Client: What chemical problem does this site pose for a nanobody?

Consultant: The target, a DUF2283 domain-containing protein from Actinomycetota, presents strands bearing aromatic and aliphatic side chains, bordered by acidic ones. A binder has to cover the greasy parts while accommodating the charges beside them. Every structure and binding effect here is a computed prediction, and none is a measurement.

Client: These are the sequences, numbered sequentially along each chain rather than by an antibody scheme.

Target: MTLTLGGITFDRVVYDADGDVLYLHVGDPSTAVEFEGVPEGHHVRYAVDGSLVGITLLSPKWLLEHDGEIVLTLPERTIRATDLRPVLAAV

Starting nanobody: QVQLVESGGGLVQPGGRLRLSCAASGFPSKVYYMQWYRQSPGTERELVAAIDVHIGEPDYGDSVKGRFTISRDNAKTTVYLEMNSLKPEDTATYYCSAFERGKQYWGRGTQVTVSS

This is the structural model for those sequences.
């Protein structure tokens, strides 16, 4: 399963339904060298070349149900997600 | 009332060790994802480490990887941060954080000072 957010296609998608936590990665997770939080509380991972290779979305099902969107504010752009139903429907 | 209470901070010499604890209580449901952040005066809060109760691989900020270990006692909803090889740049207020139902909760913080 893949998921595209902010023009980036993540090919590793793991959802912890009990915790409502969504983990997204591009390729091998070992390529990430930085782990940072965004103002909205989500986490991001960057490769050595500065490319965004990982996202951890906190409470994505809750946020979509109550806010209609998930926002990630990054230094150079803002990512918005409004529909993750295929991924979040996994039980 | 939701509470996150940090403890274990203090003054330590470079190369020293400290163990921080954070006790979570009063949450309406079980807390599955917990984090440590830190902040020095004049800087933004920095994510230090995070742990998920179901997925056993914790994550660490680049500046602490290999030196700090996050762990969790699921029976007590307590998270720990073992800090080794401490450096002056680790001096900060350390905050425990939990994210539950779309909201991020914070403790009051515990001070860690690394000074020769």
């Amino acid at each position: 399963m893949t998921l595209t957010l902010g023009g980036i296609t993540f090919d590793r998608v793991v959802y912890d339904a009990d915790g409502d936590v969504l983990y997204l990665h591009v390729g091998d997770p070992s390529t990430a060298v930085e782990f940072e939080g965004v103002p909205e509380g989500h986490h991001v991972r960057y490769a050595v070349d500065g490319s965004l290779v990982g996202i951890t979305l906190l409470s994505p099902k809750w946020l979509l149900e109550h806010d209609g969107e998930i926002v990630l504010t990054l230094p150079e752009r803002t990512i918005r997600a409004t529909d993750l139903r295929p991924v979040l429907a996994a039980v | 009332q939701v509470q996150l209470v940090e403890s274990g901070g203090g003054l330590v010499q470079p190369g020293g060790r400290l163990r921080l604890s954070c006790a979570a209580s009063g949450f309406p449901s079980k807390v599955y994802y917990m984090q440590w952040y830190r902040q020095s005066p004049g800087t933004e809060r920095e994510l230090v480490a995070a742990i998920d109760v179901h997925i056993g691989e914790p994550d660490y900020g680049d500046s602490v990887k290999g030196r700090f270990t996050i762990s969790r006692d699921n029976a007590k909803t307590t998270v720990y941060l073992e800090m080794n090889s401490l450096k002056p740049e680790d001096t900060a207020t350390y905050y425990c954080s939990a994210f539950e139902r779309g909201k991020q909760y914070w403790g009051r913080g515990t001070q860690v000072t690394v000074s020769s």

What does the first trial, Y32K/A50Y/D52N/R101K, do?

Consultant: Predicted affinity is about unchanged, so the start remains the best design so far. In the binder's CDR2, Asn52 hydrogen-bonds to target Asp16, and Tyr50 to target Tyr23. However, binder Lys32 gives up contact with target Asp18, and binder Tyr33 loses target Tyr23 and His43. Lys101 meets target Trp62 as arginine did. Gains and losses may cancel.

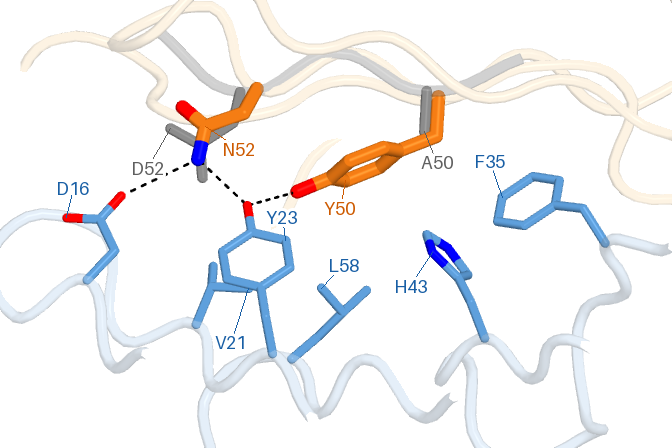
A50Y and D52N near target Asp16, Tyr23, Phe35 and His43, with old side chains gray, new ones orange and target residues blue. These views use one predicted model apiece and draw its polar contacts as dashes; only those that persist from model to model count as bonds in the text.

Client: What about Y33F/E57I?

Consultant: It is level with the start by the score and is not kept. In CDR1, Phe33 still lies against target Val21, His43 and Leu58, but loses tyrosine's hydrogen bond to His43 and its contact with target Tyr23. The hydroxyl therefore seems dispensable. Neither residue at binder position 57 steadily touches the target.

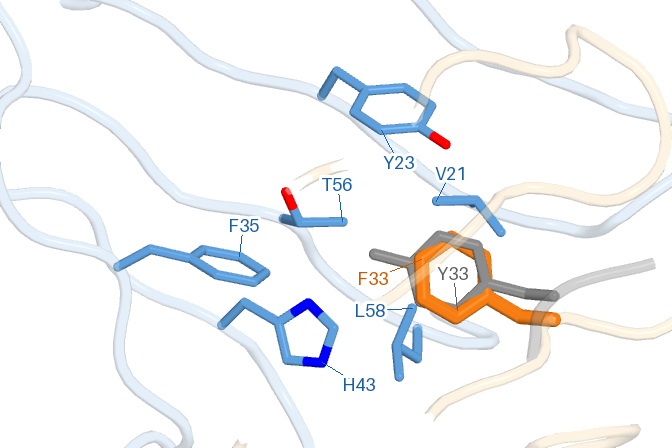
Y33F beside target Val21, Tyr23, His43 and Leu58.

Client: And D52N alone?

Consultant: Predicted affinity increases, making this the best design so far. Binder Asp52 put a negative charge close to target Asp16. Asparagine, similar in size but neutral, keeps the hydrogen bond to target Tyr23 and adds one to Asp16, probably turning repulsion into attraction. The first trial's other substitutions may have masked this benefit.

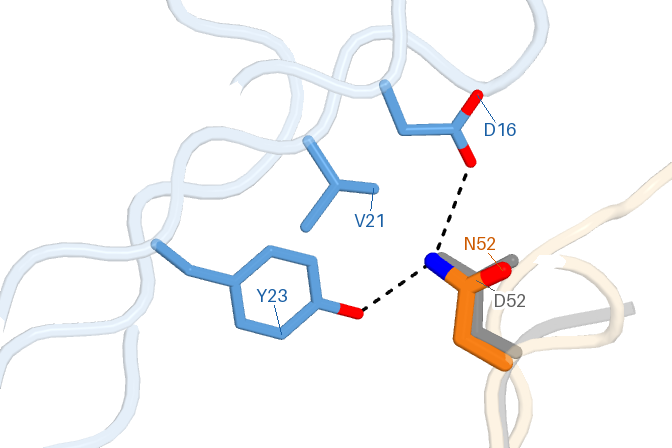
D52N with target Asp16, Val21 and Tyr23.

Client: With Asn52 in place, how does Y33F/H54S/E57I/Q104M fare?

Consultant: It is superior by the score, and all four substitutions carry forward. Binder Ser54 keeps histidine's hydrogen bond to target Asp16 with less bulk, though it no longer reaches target Asp18. In CDR3, Met104 settles against target Gly41, which glutamine only grazed. Phe33 keeps its nonpolar contacts, Ile57 makes no steady ones, and CDR3's backbone bonds to target Ser59 disappear. Y33F/E57I was neutral earlier, which hints at the other pair, but no substitution is isolated.

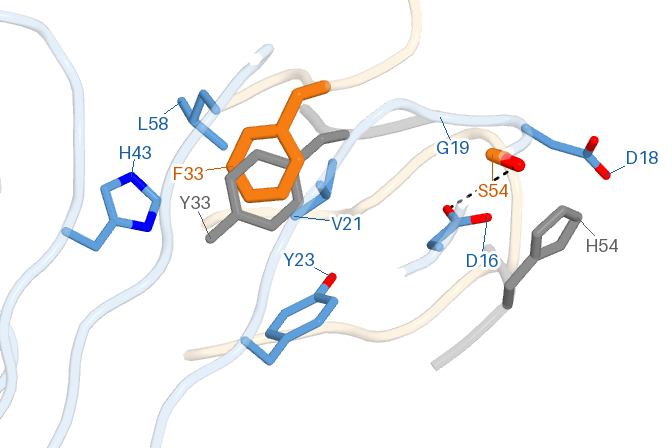
Y33F and H54S with target Asp16, Asp18, Val21, His43 and Leu58.

Client: What happens with F99G?

Consultant: Predicted affinity decreases, so Phe99 stays. This CDR3 ring covers target Gly41, Leu58 and Ser59, whereas glycine holds no lasting contact. The likely cost is lost nonpolar burial, and perhaps a floppier loop.

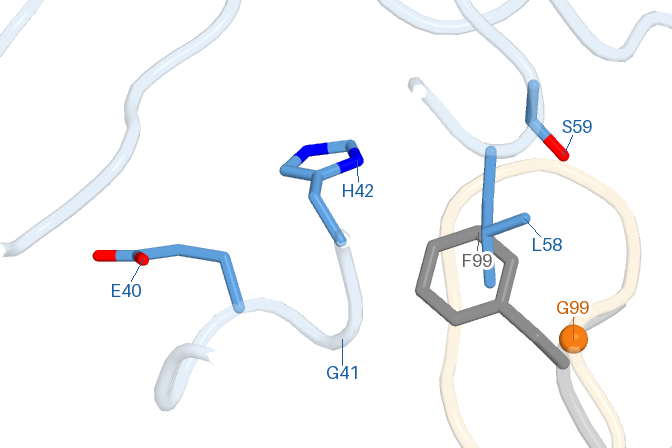
F99G opposite target Gly41, Leu58 and Ser59.

Client: And F33W?

Consultant: The result is inferior by the score and is set aside. Binder Trp33 retains target Val21, His43 and Leu58 and also reaches Tyr23 and Thr56. The added contacts do not explain the decline, though the larger ring may fit awkwardly.

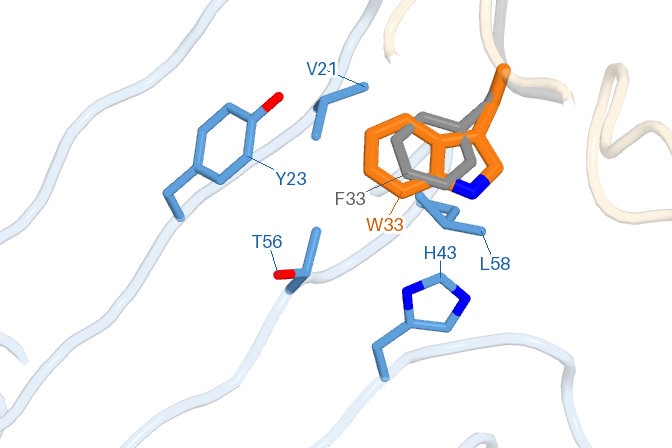
F33W among target Val21, Tyr23, His43, Thr56 and Leu58.

Client: How does Q35T/F99I compare?

Consultant: Predicted affinity decreases, and neither is adopted. Binder Gln35 hydrogen-bonds to target His43, which the shorter threonine hardly reaches. Binder Ile99 keeps target Gly41 and Leu58 but loses Ser59, although the backbone of binder Gly102 now bonds to that serine. Either substitution could be responsible.

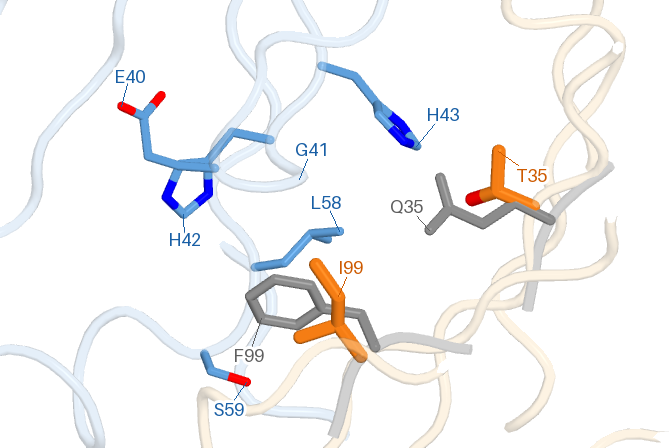
Q35T and F99I near target Gly41, His43, Leu58 and Ser59.

Client: What does Y32K/K103R give?

Consultant: The score shows no real difference, and the best design so far stands. Binder Tyr32 rests on the target loop at Asp18 and Gly19. Lysine keeps Gly19 and hydrogen-bonds to the Asp18 backbone, apparently an even trade. Binder position 103 has no stable contact with either side chain.

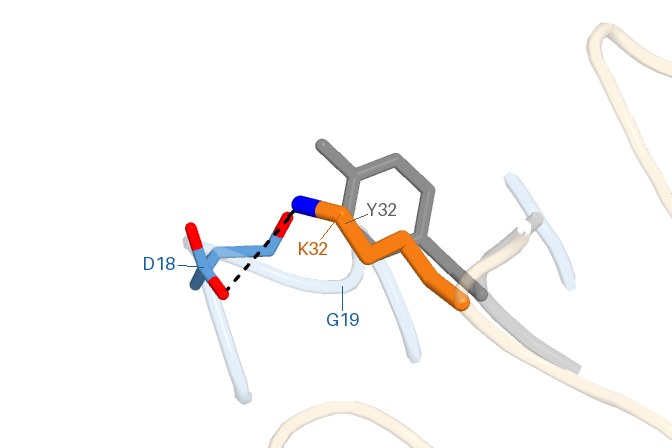
Y32K beside target Asp18 and Gly19.

Client: And F33Y/N52R/S54N/M104F?

Consultant: Predicted affinity decreases sharply, and the set is dropped. Binder Arg52 leans on target Tyr23 but loses asparagine's hydrogen bonds to it and to Asp16, while binder Asn54 only brushes Asp16. Tyr33 regains its bond to target His43, and Phe104 meets target Gly41 as methionine did. Dismantling the bonds around Asp16 is a plausible cause, though the substitutions cannot be separated.

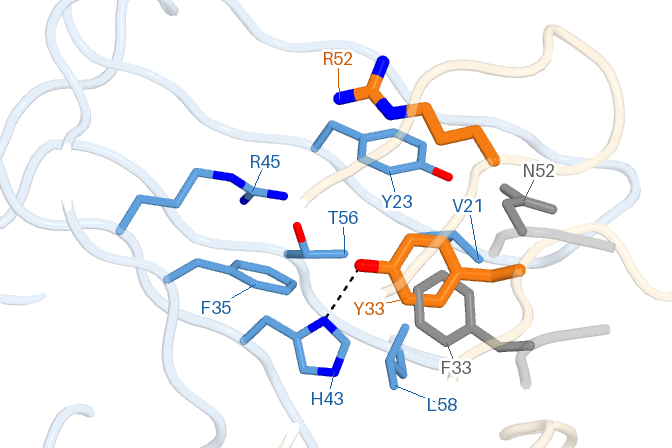
F33Y and N52R with target Val21, Tyr23, His43 and Leu58.

Client: What about N52K/R101S?

Consultant: This is far inferior by the score and is not kept. Binder Lys52 forms a salt bridge with target Asp16 and still bonds to Tyr23, and Ser101 still touches target Trp62. Elsewhere, binder Ile55 loses target Asp16 and binder Asp62 loses target Val33, just as in the Arg52 design. A long side chain at position 52 may shift the binder, although R101S could contribute too.

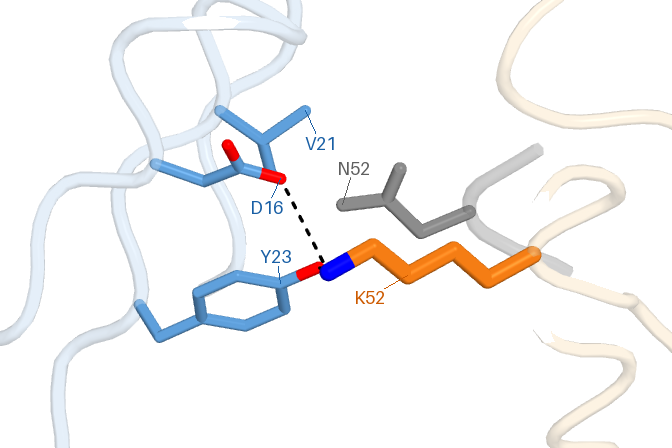
N52K with target Asp16, Val21 and Tyr23.

Client: How does Y32K/V53T/I55R/K103R do?

Consultant: Predicted affinity holds roughly steady, so nothing carries forward. Binder Lys32 again bonds to the backbone of target Asp18. Arg55 lies against target Asp16 as isoleucine did, without forming a salt bridge. Binder positions 53 and 103 remain out of steady contact. The added positive charge brings no evident benefit.

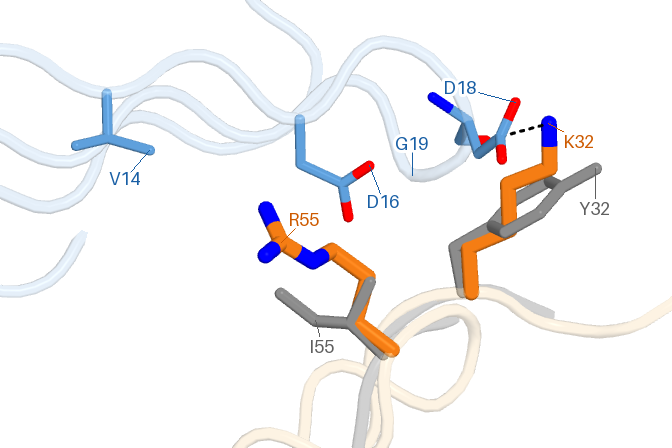
Y32K and I55R near target Asp16, Asp18 and Gly19.

Client: And I55V?

Consultant: It is comparable by the score, and Ile55 stays. The shorter valine only skims target Asp16, suggesting that this contact between a hydrocarbon and an acidic residue contributes little.

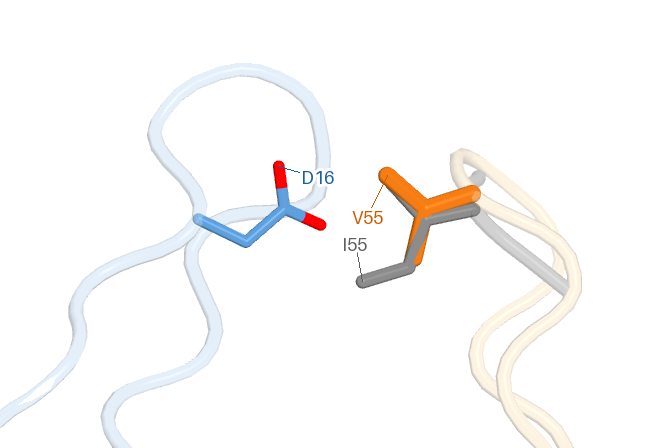
I55V next to target Asp16.

Client: What comes of F33E/F99K?

Consultant: Predicted affinity decreases steeply, and the pair is discarded. Both binder rings contacted target Leu58 and residues around it. With charges in their place, the binder has no reliably predicted position, so new contacts cannot be described. Burying charged groups against this largely nonpolar patch is probably costly.

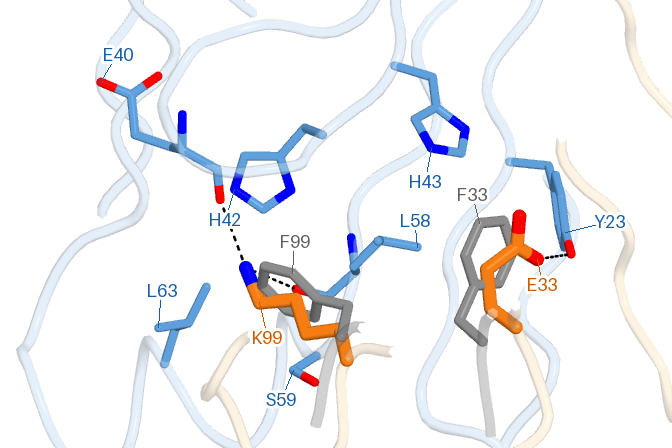
F33E and F99K with target Tyr23, His43, Leu58 and Ser59.

Client: And F33Y/A50G/F99L/R101T?

Consultant: By the score it is much inferior, so it is left behind. Binder Tyr33 bonds to target His43 but loses Val21. Leu99 keeps only target Leu58, Thr101 scarcely meets target Trp62, and Gly50 gives up alanine's faint contact with target His43. Coverage thins in several places, which may add up to the loss.

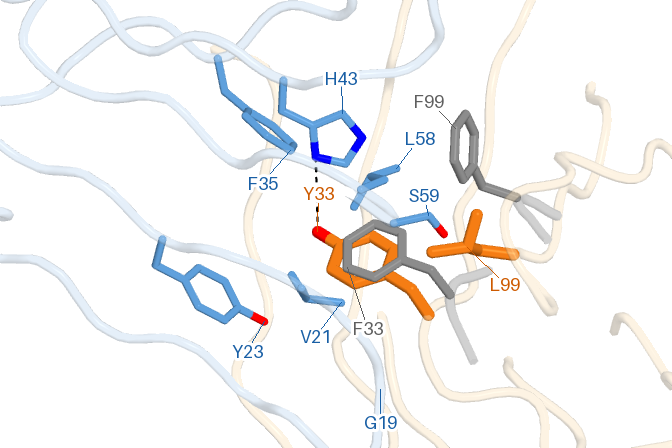
F33Y and F99L near target Val21, His43, Leu58 and Ser59.

Client: What does Y32I/S54D do?

Consultant: Predicted affinity decreases, and both are declined. Binder Asp54 replaces serine's hydrogen bond to target Asp16 with a nearby like charge, recalling the original Asp52. Binder Ile32 keeps target Gly19 but loses Asp18. Both changes could hurt.

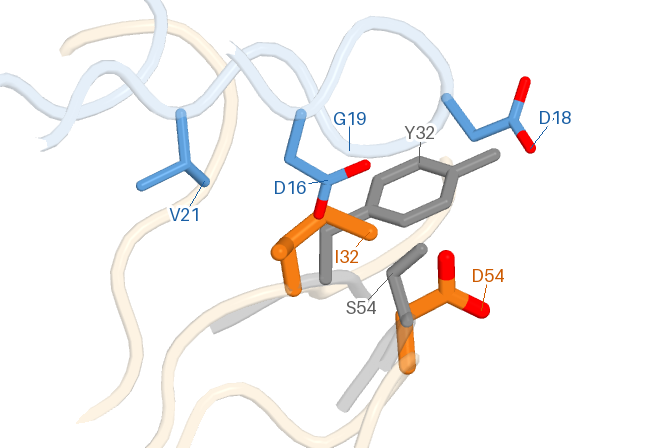
Y32I and S54D beside target Asp16, Asp18 and Gly19.

Client: And Y32V by itself?

Consultant: It is inferior by the score, so Tyr32 remains. Like isoleucine, valine touches target Gly19 but not Asp18. Tyrosine and lysine can reach both, so short, branched side chains seem poorly suited to spanning this loop.

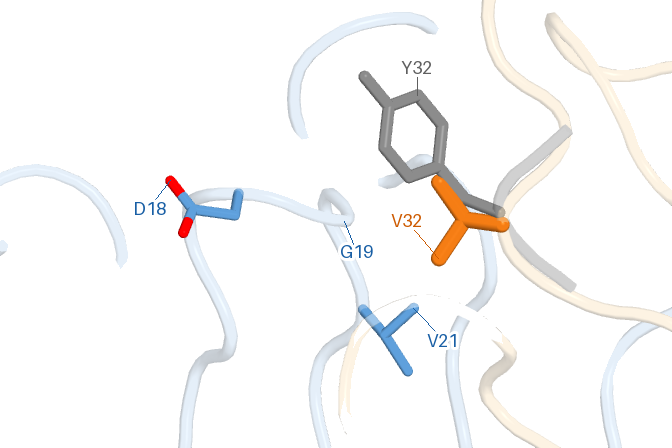
Y32V with target Asp18, Gly19 and Val21.

Client: How about K30S/P58T?

Consultant: Predicted affinity increases, and this becomes the best design so far. Neither binder position, in CDR1 and CDR2 respectively, steadily contacts the target before or after. Yet binder Ile57 now rests against target Tyr23, and the Gly102 backbone regains its bond to target Ser59. The effect looks indirect. Removing proline may let neighbouring Ile57 settle, but neither substitution is tested alone.

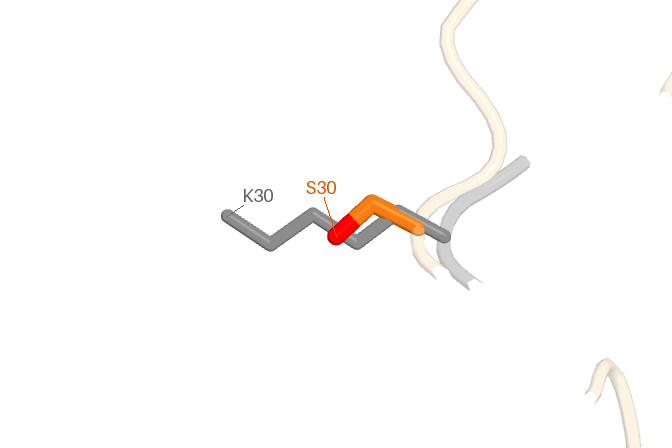
K30S, with no target residue close enough to be drawn.

Client: Which design is best overall?

Consultant: That one, which carries K30S/Y33F/D52N/H54S/E57I/P58T/Q104M. It is far superior to the start by the score, and its interface is predicted with confidence.

Final nanobody: QVQLVESGGGLVQPGGRLRLSCAASGFPSSVYFMQWYRQSPGTERELVAAINVSIGITDYGDSVKGRFTISRDNAKTTVYLEMNSLKPEDTATYYCSAFERGKMYWGRGTQVTVSS

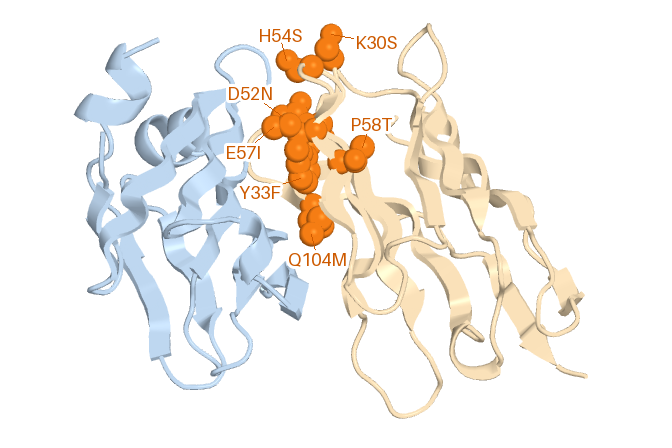
The whole final complex, with the target pale blue, the binder pale orange and side chains that differ from the start as orange spheres.

Client: So what does this target want from a binder?

Consultant: The predictions favor aromatic cover around target Leu58, with binder Phe33 over Val21 and His43 and binder Phe99 over Gly41 and Ser59. At target Asp16 they favor small, neutral hydrogen-bond donors: binder Asn52, which also bonds to target Tyr23, and Ser54. Binder position 32 appears to need a side chain that reaches target Asp18, such as tyrosine or lysine.

Supporting contacts come from binder Gln35 bonding to target His43, Ile57 on target Tyr23, Arg101 on target Trp62 and Met104 on target Gly41. Binder Leu47 against target Phe35 and the salt bridge from binder Asp59 to target Arg45 also persist, but are never varied.

The predictions disfavor binder acids beside target Asp16, tryptophan at binder position 33, glycine at 99 and valine at 32. From combined substitutions, they also caution against long basic side chains at 52, charges at 33 and 99, and aliphatic replacements for Phe99. An extra contact or salt bridge does not by itself raise predicted affinity.